Mutations of a nanobody modelled against bacterial NH(3)-dependent NAD(+) synthetase

The nanobody covered a surface of bacterial NH(3)-dependent NAD(+) synthetase where a loop, offering both nonpolar side chains and exposed backbone, ran beside hydrophobic patches on neighbouring helices. All structures and outcomes described here were computed, not measured.

Target sequence: MRDRAREAGARGGVFGLSGGLDSALVLALAKKAYGRECLALIMPCHSLQEDVDDALDLARLFDCPYRVVDLGPAYDALLASFRDAGVPRVSESSLAEANLKPRLRMATWYYYASLMNYLVVGCSNRDELYVGYTTKHGDSGVDIMPLANLTKAEVKRMAAFLGVPERIVERVPSAGLWKGQTDEEEMGITYRDLDSYLLGQPVSDEAREKIERRHRNSEHKRRMPPVPDKF

Starting nanobody: QVQLQESGGGLVQPGGSLRLSCAASGRTSGMQTVSWFRQAPGKEREFVAVALLVLGLTFYADSVQGRFTVSRDDAKNTVYLQMNSLKPEDTAVYYCAINVRPGPGVFETYWGQGTQVTVSS

Co-folded model of the target and the binder:
């Protein structure tokens, strides 16, 4: 009953389109499910122009309605406000600043979801969720996660089948946080090893330890916030 | 907590059919996907099919496209995998998995224990 009430009240789907593989697959799936009742949001935040151009190409290829929302100015304004209020002197502020970008995108896609009465469609896959390679309340702040049970290899296969261009399917995975950034360098884990681990295949002791440590350390990203036991 | 029970496996001749069931019990509100995987002896677990429940789409591995069909019975919280035109290559333990989001920011995946399918003349 509750799920049908939500479905009956939602007209379509809205999602972020980054120019990367996972969002391209979501574009293909959402277009197939919702037809004209989908909205791709291309939300550069000091992003590489190549990624923006790829996102535009994808939206046009799948004939999906889209909007380009440049979040760079909003991001800069927020950082200026934080600096004016005082920022603790720490050597690791770059991660906090990087994580602000997915959170601004999350706020944006929920603004459009509310206006359009659409569900927010997330792009996270099984690999990312298992090791917590997500921004809490950022890219995980969505209504549905159609890729959640799929490994990276399976995402690649589905995307290719649905017509995502090879240059995007075969690109080295990147969050686009800075020039030269790759997922595998940032995680210290290859998707090949992570897929193998998730599929029950042997991996080196080093890879297993890294995977299991990241899984343990990110459990809070996969759970409800704790509640008191006094009820 | 969600529990999954697969059933319907067995021995069948090539060209035959089987229907696998994945019955879900417990706190199943917020189910988003139901997936089928299989694992043959000495091989990696491979994707077979996924039903994207909210999107209303199904997707199949190339090796089973046109032969396997996913369906469901919402009244029984059960998902089916209809396997037709079975081949010896389809021999494996078949697993179902579900993705549940009971609330904002919460993701949980549950796996069944598997059911054996053997295709042999």
């Amino acid at each position: 009953m509750r799920d049908r009430a939500r479905e009956a009240g939602a007209r379509g789907g809205v999602f972020g389109l980054s120019g990367g593989l996972d969002s391209a697959l979501v574009l293909a799936l959402a277009k197939k499910a919702y037809g004209r009742e989908c909205l791709a949001l291309i939300m550069p935040c000091h992003s590489l122009q190549e990624d923006v151009d790829d996102a535009l190409d994808l939206a046009r290829l799948f004939d999906c309605p889209y909007r380009v929302v440049d979040l760079g100015p909003a991001y800069d304004a927020l950082l200026a406000s934080f600096r004016d209020a005082g920022v603790p002197r720490v050597s690791e502020s770059s991660l906090a600043e990087a994580n602000l970008k997915p959170r601004l995108r999350m706020a944006t896609w929920y603004y459009y979801a509310s206006l359009m009465n659409y569900l927010v469609v997330g792009c996270s896959n099984r690999d990312e969720l298992y090791v917590g390679y997500t921004t809490k309340h950022g890219d995980s702040g969505v209504d549905i996660m159609p890729l959640a049970n799929l490994t990276k290899a399976e995402v690649k296969r589905m995307a290719a089948f649905l017509g995502v261009p090879e240059r995007i399917v075969e690109r080295v995975p990147s969050a686009g946080l800075w020039k030269g950034q790759t997922d595998e360098e940032e995680m210290g884990i290859t998707y090949r090893d992570l897929d193998s681990y998730l599929l029950g295949q042997p991996v080196s002791d080093e890879a297993r330890e890294k995977i299991e440590r990241r899984h343990r350390n990110s459990e809070h990203k996969r759970r409800m916030p704790p509640v008191p036991d006094k009820f | 907590q969600v529990q999954l029970q697969e059933s319907g496996g067995g021995l069948v001749q090539p060209g035959g059919s089987l229907r696998l069931s994945c019955a879900a019990s417990g706190r199943t509100s917020g189910m988003q996907t139901v997936s089928w995987f299989r694992q043959a002896p000495g091989k990696e677990r491979e994707f077979v099919a996924v039903a994207l429940l909210v999107l209303g789409l199904t997707f199949y591995a190339d090796s089973v496209q046109g032969r396997f069909t996913v369906s469901r019975d919402d009244a029984k919280n059960t998902v089916y995998l209809q396997m037709n035109s079975l081949k010896p290559e389809d021999t494996a333990v078949y697993y179902c998995a579900i993705n549940v989001r009971p609330g904002p920011g919460v993701f949980e995946t549950y796996w069944g224990q598997g059911t054996q399918v053997t295709v042999s003349s």

Residues were numbered sequentially along each chain, not by an antibody scheme. In the starting model, CDR2 lay against target L29, A33, Y34, I144 and P146, while CDR1 hydrogen-bonded to the target loop at D143, M145 and N149. CDR3 reached target V142, R223 and M224, and the framework met target L150, E154 and L199. Each mutant was made from, and compared with, the best design so far, termed the incumbent.

(1) L55F replaced a CDR2 leucine that rested against target A33, Y34, I144 and P146. The modelled interaction became weaker, and the starting design remained the incumbent. The mutant could not be placed reliably, so its contacts were unknown; a rigid ring may have fitted poorly between helix and loop.

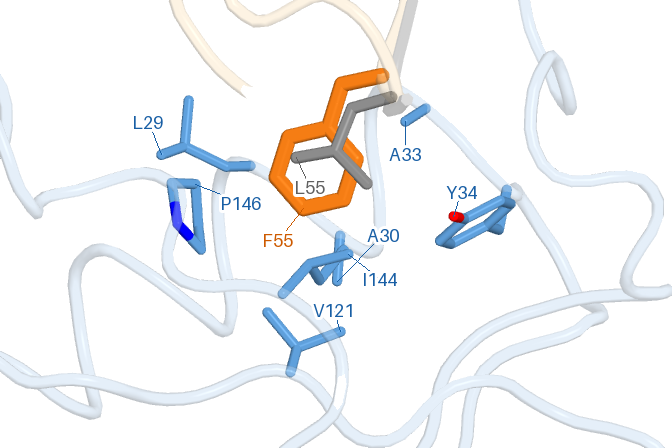
L55F, with the old side chain in gray, the new one in orange and target residues, including A33, Y34, I144 and P146, in blue. These views use one predicted model apiece and draw its polar contacts as dashes; the text counts only contacts that most of the models share.

(2) L52W enlarged a CDR2 residue that touched target L29 and P146. This mutant was a better predicted binder and became the incumbent. The tryptophan kept both contacts, reached target M158 and hydrogen-bonded to the P146 backbone. Binder T33 lost its hold on target P146 and N149, while binder T109 gained a hydrogen bond to N149. The indole probably suited this site by combining a broad nonpolar face with a hydrogen-bond donor.

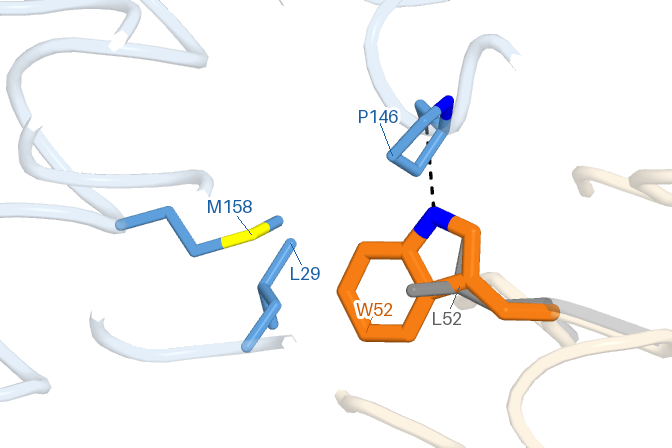
L52W beside target L29, P146 and M158.

(3) V50W/L55Y changed two CDR2 residues: V50, which grazed target M158, and L55, which contacted target A33, Y34, I144 and P146. The result was a poorer predicted binder and was discarded. Binder W50 lay against target L29, P146, L150 and M158 and bonded to the P146 backbone, while binder W52 lost that bond and its M158 contact. Binder Y55 hydrogen-bonded to target Y34 but no longer packed against I144 or P146. Either competition between the tryptophans or the ring at position 55 could have been responsible.

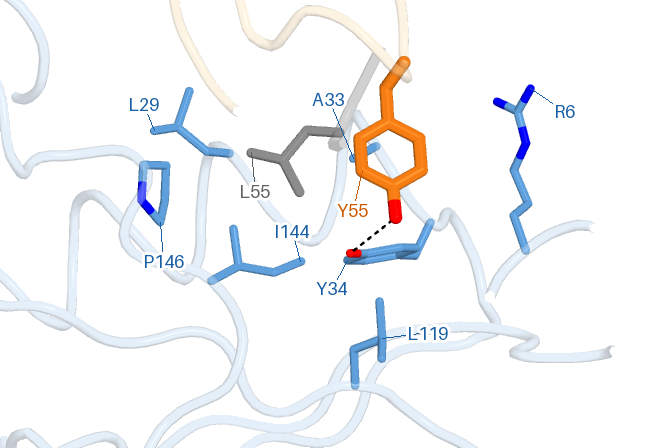
L55Y among target L29, A33, Y34, I144 and P146.

(4) W52L/V106K removed the tryptophan contacting target L29, P146 and M158, along with a CDR3 valine lying against target R222, R223 and M224. Predicted binding weakened sharply, and the incumbent stood. No dependable binding geometry emerged. The reversion undid an earlier gain, and a lysine beside two target arginines plausibly added charge repulsion.

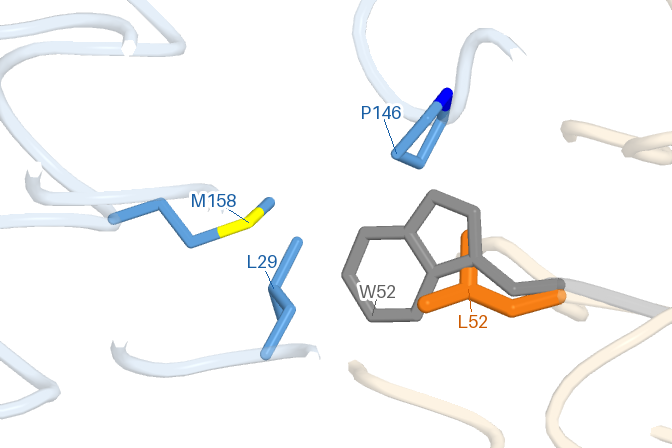
W52L, superimposed on the earlier design's pose, with target L29, P146 and M158.

(5) L55I exchanged the leucine touching target A33, Y34, I144 and P146 for its isomer. The mutant was a far poorer predicted binder and was dropped. Its position on the target was uncertain, so contacts offered no explanation. Branching next to the backbone may have been ill suited here, suggesting that shape mattered as well as hydrophobicity.

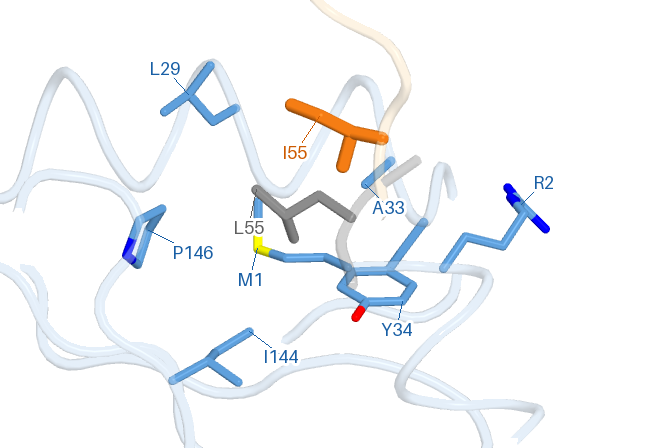
L55I with target L29, A33, Y34, I144 and P146.

(6) T33E/N99L altered a CDR1 threonine that only brushed target M145, P146 and N149, and a CDR3 asparagine resting on target A148. The modelled interaction grew stronger, and both mutations were carried forward. Binder E33 packed against target P146 and binder L99 against A148, although hydrogen bonds from binder Q32 and S35 were lost. Leucine may have matched the nonpolar alanine better than an amide did, but neither mutation was tested alone.

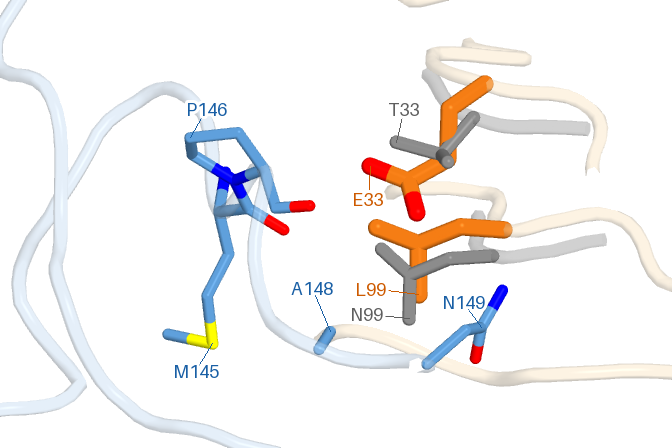
T33E/N99L near target M145, P146, A148 and N149.

(7) R101G removed a CDR3 side chain that engaged target D143 through packing, a salt bridge and a hydrogen bond to its backbone. A weaker modelled interaction followed, leaving the incumbent in place. Glycine made no persistent contact, and binder Q32 regained its bond to the target M145 backbone. That bond apparently did not make up for the lost D143 contacts or a possibly looser loop.

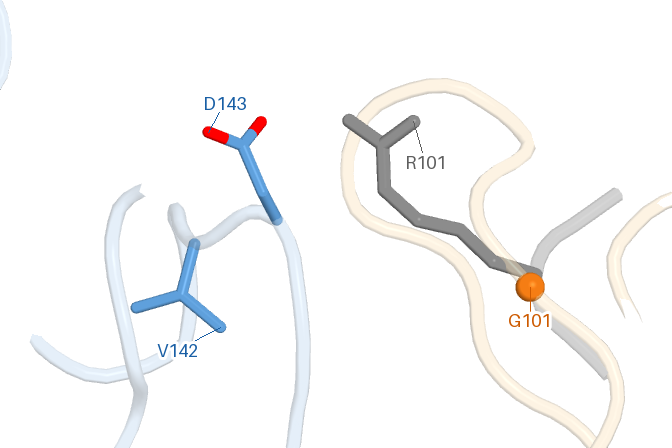
R101G beside target V142 and D143.

(8) R101G/G103F again removed the arginine paired with target D143, and also replaced a CDR3 glycine that skimmed target M224. Predicted binding was essentially unchanged, and the incumbent was retained. Binder G101 again had no stable partner, whereas F103 lay against target M224. Comparison with R101G alone suggested that this nonpolar contact offset the loss of the arginine.

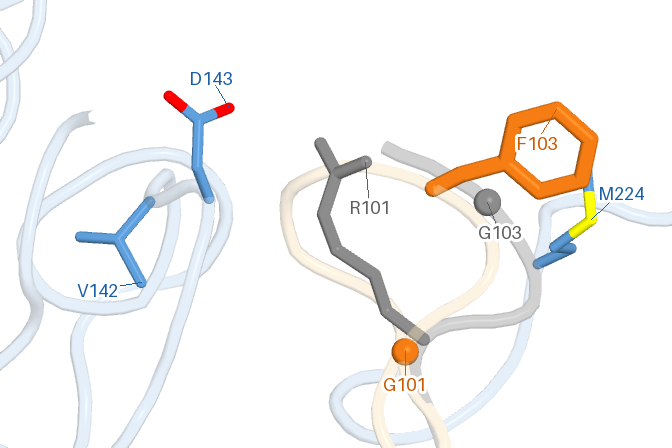
R101G/G103F with target V142, D143 and M224.

(9) G56S/F59Y added hydroxyl-bearing side chains to CDR2, where G56 had faint contact with target R2 and R6, and F59 sat on target M158, F161 and L162. The modelled interaction was much weaker, and neither mutation was kept. The complex could not be modelled with confidence. A hydroxyl may have been costly to bury in that hydrophobic patch, or the loop may have needed glycine's backbone freedom.

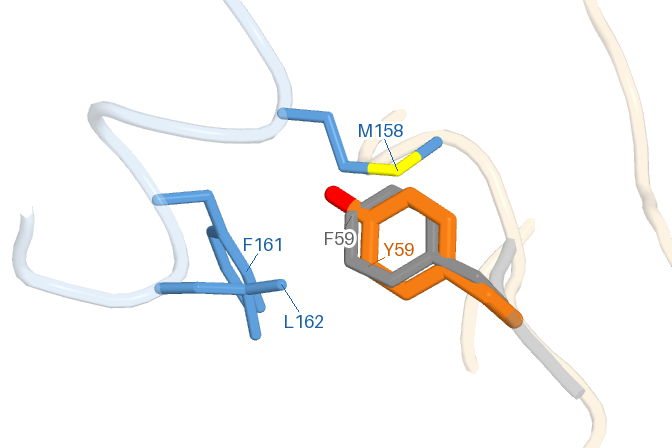
F59Y, overlaid on the earlier design's pose, with target M158, F161 and L162.

(10) L55M/T109S changed the leucine contacting target A33, Y34, I144 and P146, and a CDR3 threonine that packed against and hydrogen-bonded to target N149. The pair gave a better predicted binder, which became the incumbent. Methionine retained the leucine's partners and added target L29, while serine kept only the hydrogen bond. A flexible, unbranched chain plausibly fitted where rings and isoleucine had not, although a contribution from T109S could not be excluded.

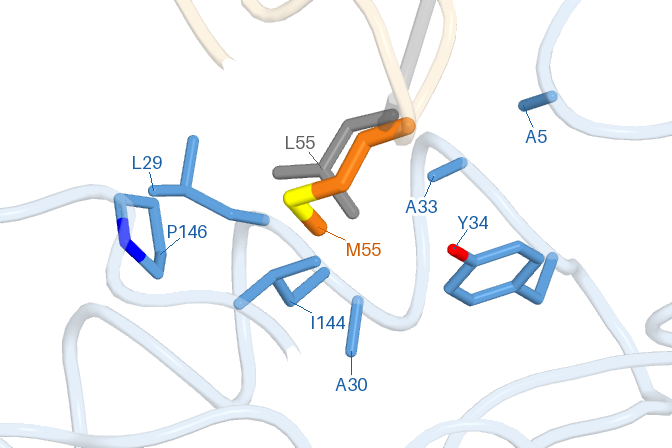
L55M among target L29, A33, Y34, I144 and P146.

(11) E33D/G105K affected two residues with only glancing contacts in the incumbent: binder E33 with target M145, P146 and N149, and binder G105 with target S140, V142 and K221. Predicted binding fell steeply, so the mutant was set aside. Aspartate remained as marginal as glutamate, and lysine found no lasting partner. The contacts did not explain the loss; altered CDR3 geometry or repulsion from target K221 was conceivable.

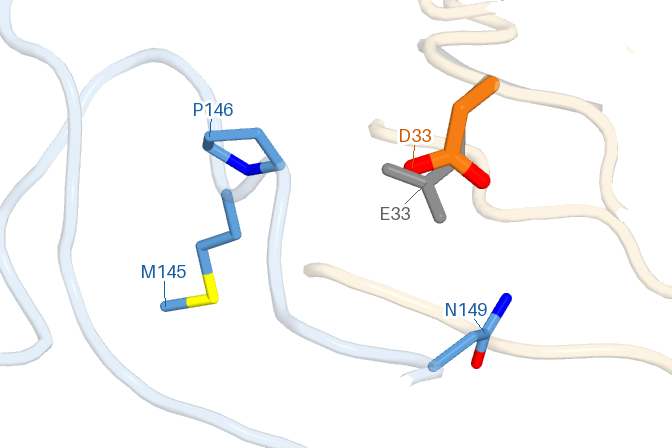
E33D near target M145, P146 and N149.

(12) F59G/R101S truncated both the ring on target M158, F161 and L162 and the arginine engaging target V142 and D143. This was a much poorer predicted binder and was not retained. Neither new residue held a consistent contact, and the nanobody shifted on the target. Binder R45 no longer lay close to the like-charged target R126, but losing hydrophobic and polar anchors together probably outweighed that relief.

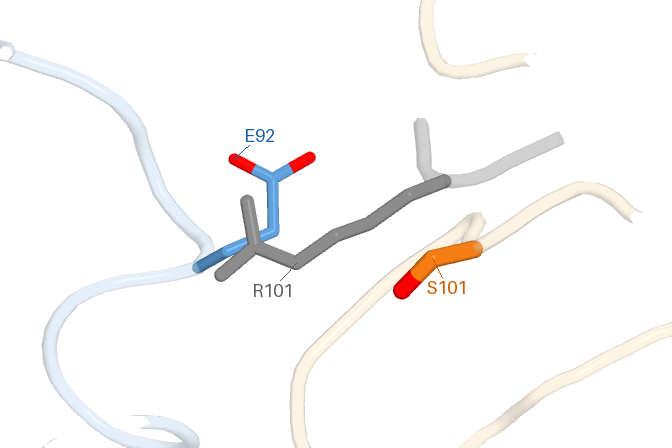
R101S, with the old binder superimposed on the new pose, and target E92.

(13) I98V/R101K made conservative CDR3 changes at I98, which scarcely reached target N149, and R101, which bonded to the target V142 backbone and formed a salt bridge with D143. The modelled interaction stayed about the same, and the incumbent was kept. Valine remained peripheral, while lysine packed against target D143 without either polar bond. Binder F47 and M55 lost contact with target M158 and Y34, respectively. A long, positive side chain at position 101 thus seemed adequate without arginine's particular bonds.

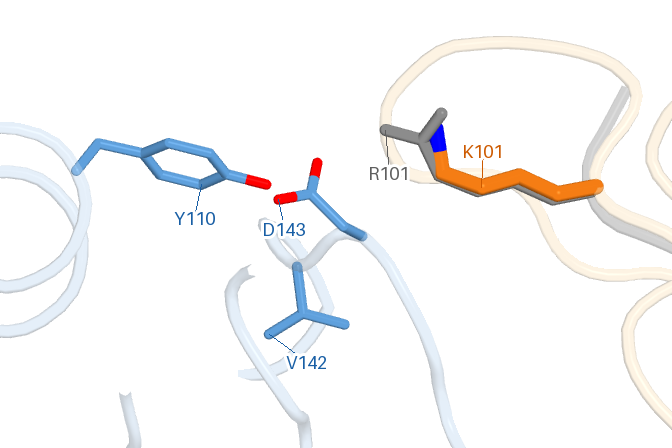
R101K with target Y110, V142 and D143.

(14) A51Y/L57F placed aromatic rings in CDR2 at A51, which had no regular target contact, and L57, which lay along target L29, K32 and A33. The modelled interaction weakened, and both mutations were dropped. Tyrosine gained no steady partner, and phenylalanine touched the same residues as leucine. Binder F37 gained contact with target E154, while binder M55 lost target Y34. The added bulk may have disturbed CDR2 packing, though the contacts gave no clear cause.

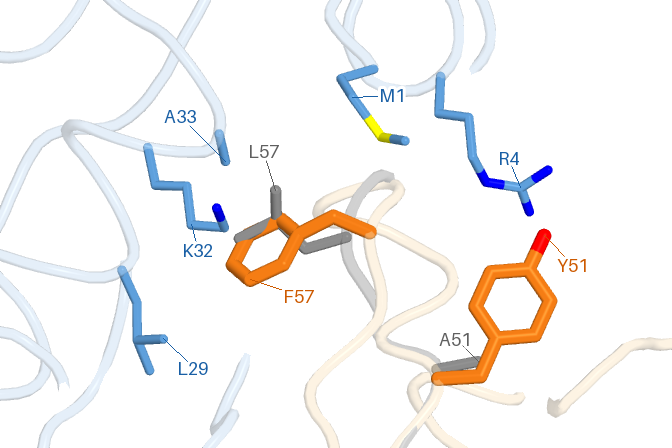
A51Y/L57F with target residues including L29, K32 and A33.

(15) L57Y/G103P replaced the same leucine on target L29, K32 and A33, and the glycine at the edge of target M224. The mutant was a poorer predicted binder than the incumbent. Tyrosine kept target L29 and K32 but lost A33, proline made no stable contact, and binder R101 lost its packing and salt bridge with target D143. The ring may have fitted the helix less well, or proline may have reshaped CDR3.

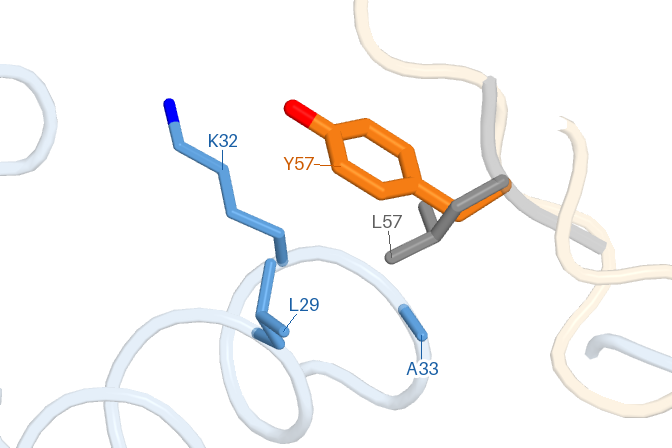
L57Y beside target L29, K32 and A33.

The best design overall was mutant 10, which carried T33E/L52W/L55M/N99L/T109S. It was a far better predicted binder than the starting nanobody, and its interface was modelled with confidence.

Final nanobody: QVQLQESGGGLVQPGGSLRLSCAASGRTSGMQEVSWFRQAPGKEREFVAVAWLVMGLTFYADSVQGRFTVSRDDAKNTVYLQMNSLKPEDTAVYYCAILVRPGPGVFESYWGQGTQVTVSS

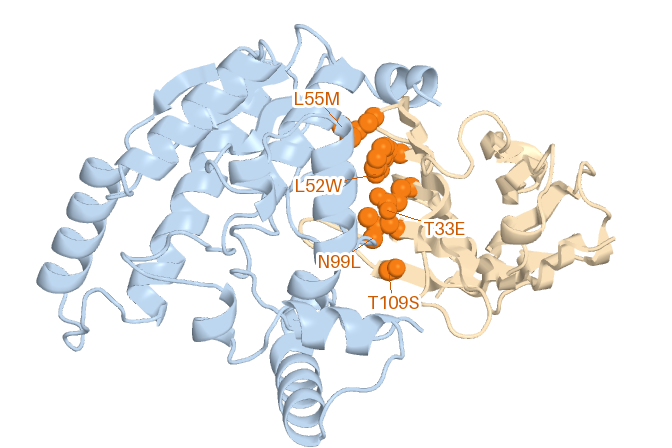
The final complex, with the target in pale blue, the binder in pale orange and side chains differing from the start as orange spheres.

The predictions favored a hydrophobic CDR2 of closely matched shape. Tryptophan at binder position 52, the only improvement made by a single mutation, spanned target L29, P146 and M158 and bonded to the backbone. Around it, the favored residues were a flexible methionine at 55, leucine at 57 along the target helix, and phenylalanine at 59 on target M158, F161 and L162. Along the target loop, the preferred design had binder Q32 bonding to the backbone, a nonpolar leucine at 99, a long positive residue at 101 facing target D143, and a small hydroxyl at 109 for target N149. Glutamate at 33 accompanied a gain without a clear role, and phenylalanine at 103 appeared able to compensate for losing binder R101. The predictions disfavored phenylalanine or isoleucine at 55 and an uncompensated glycine at 101. On the less certain evidence of paired mutations, they also argued against a second tryptophan at 50, tyrosine at 55, aromatic rings at 57, replacement of binder F59, and lysine at 105 or 106 near the target's basic K221–R223 stretch.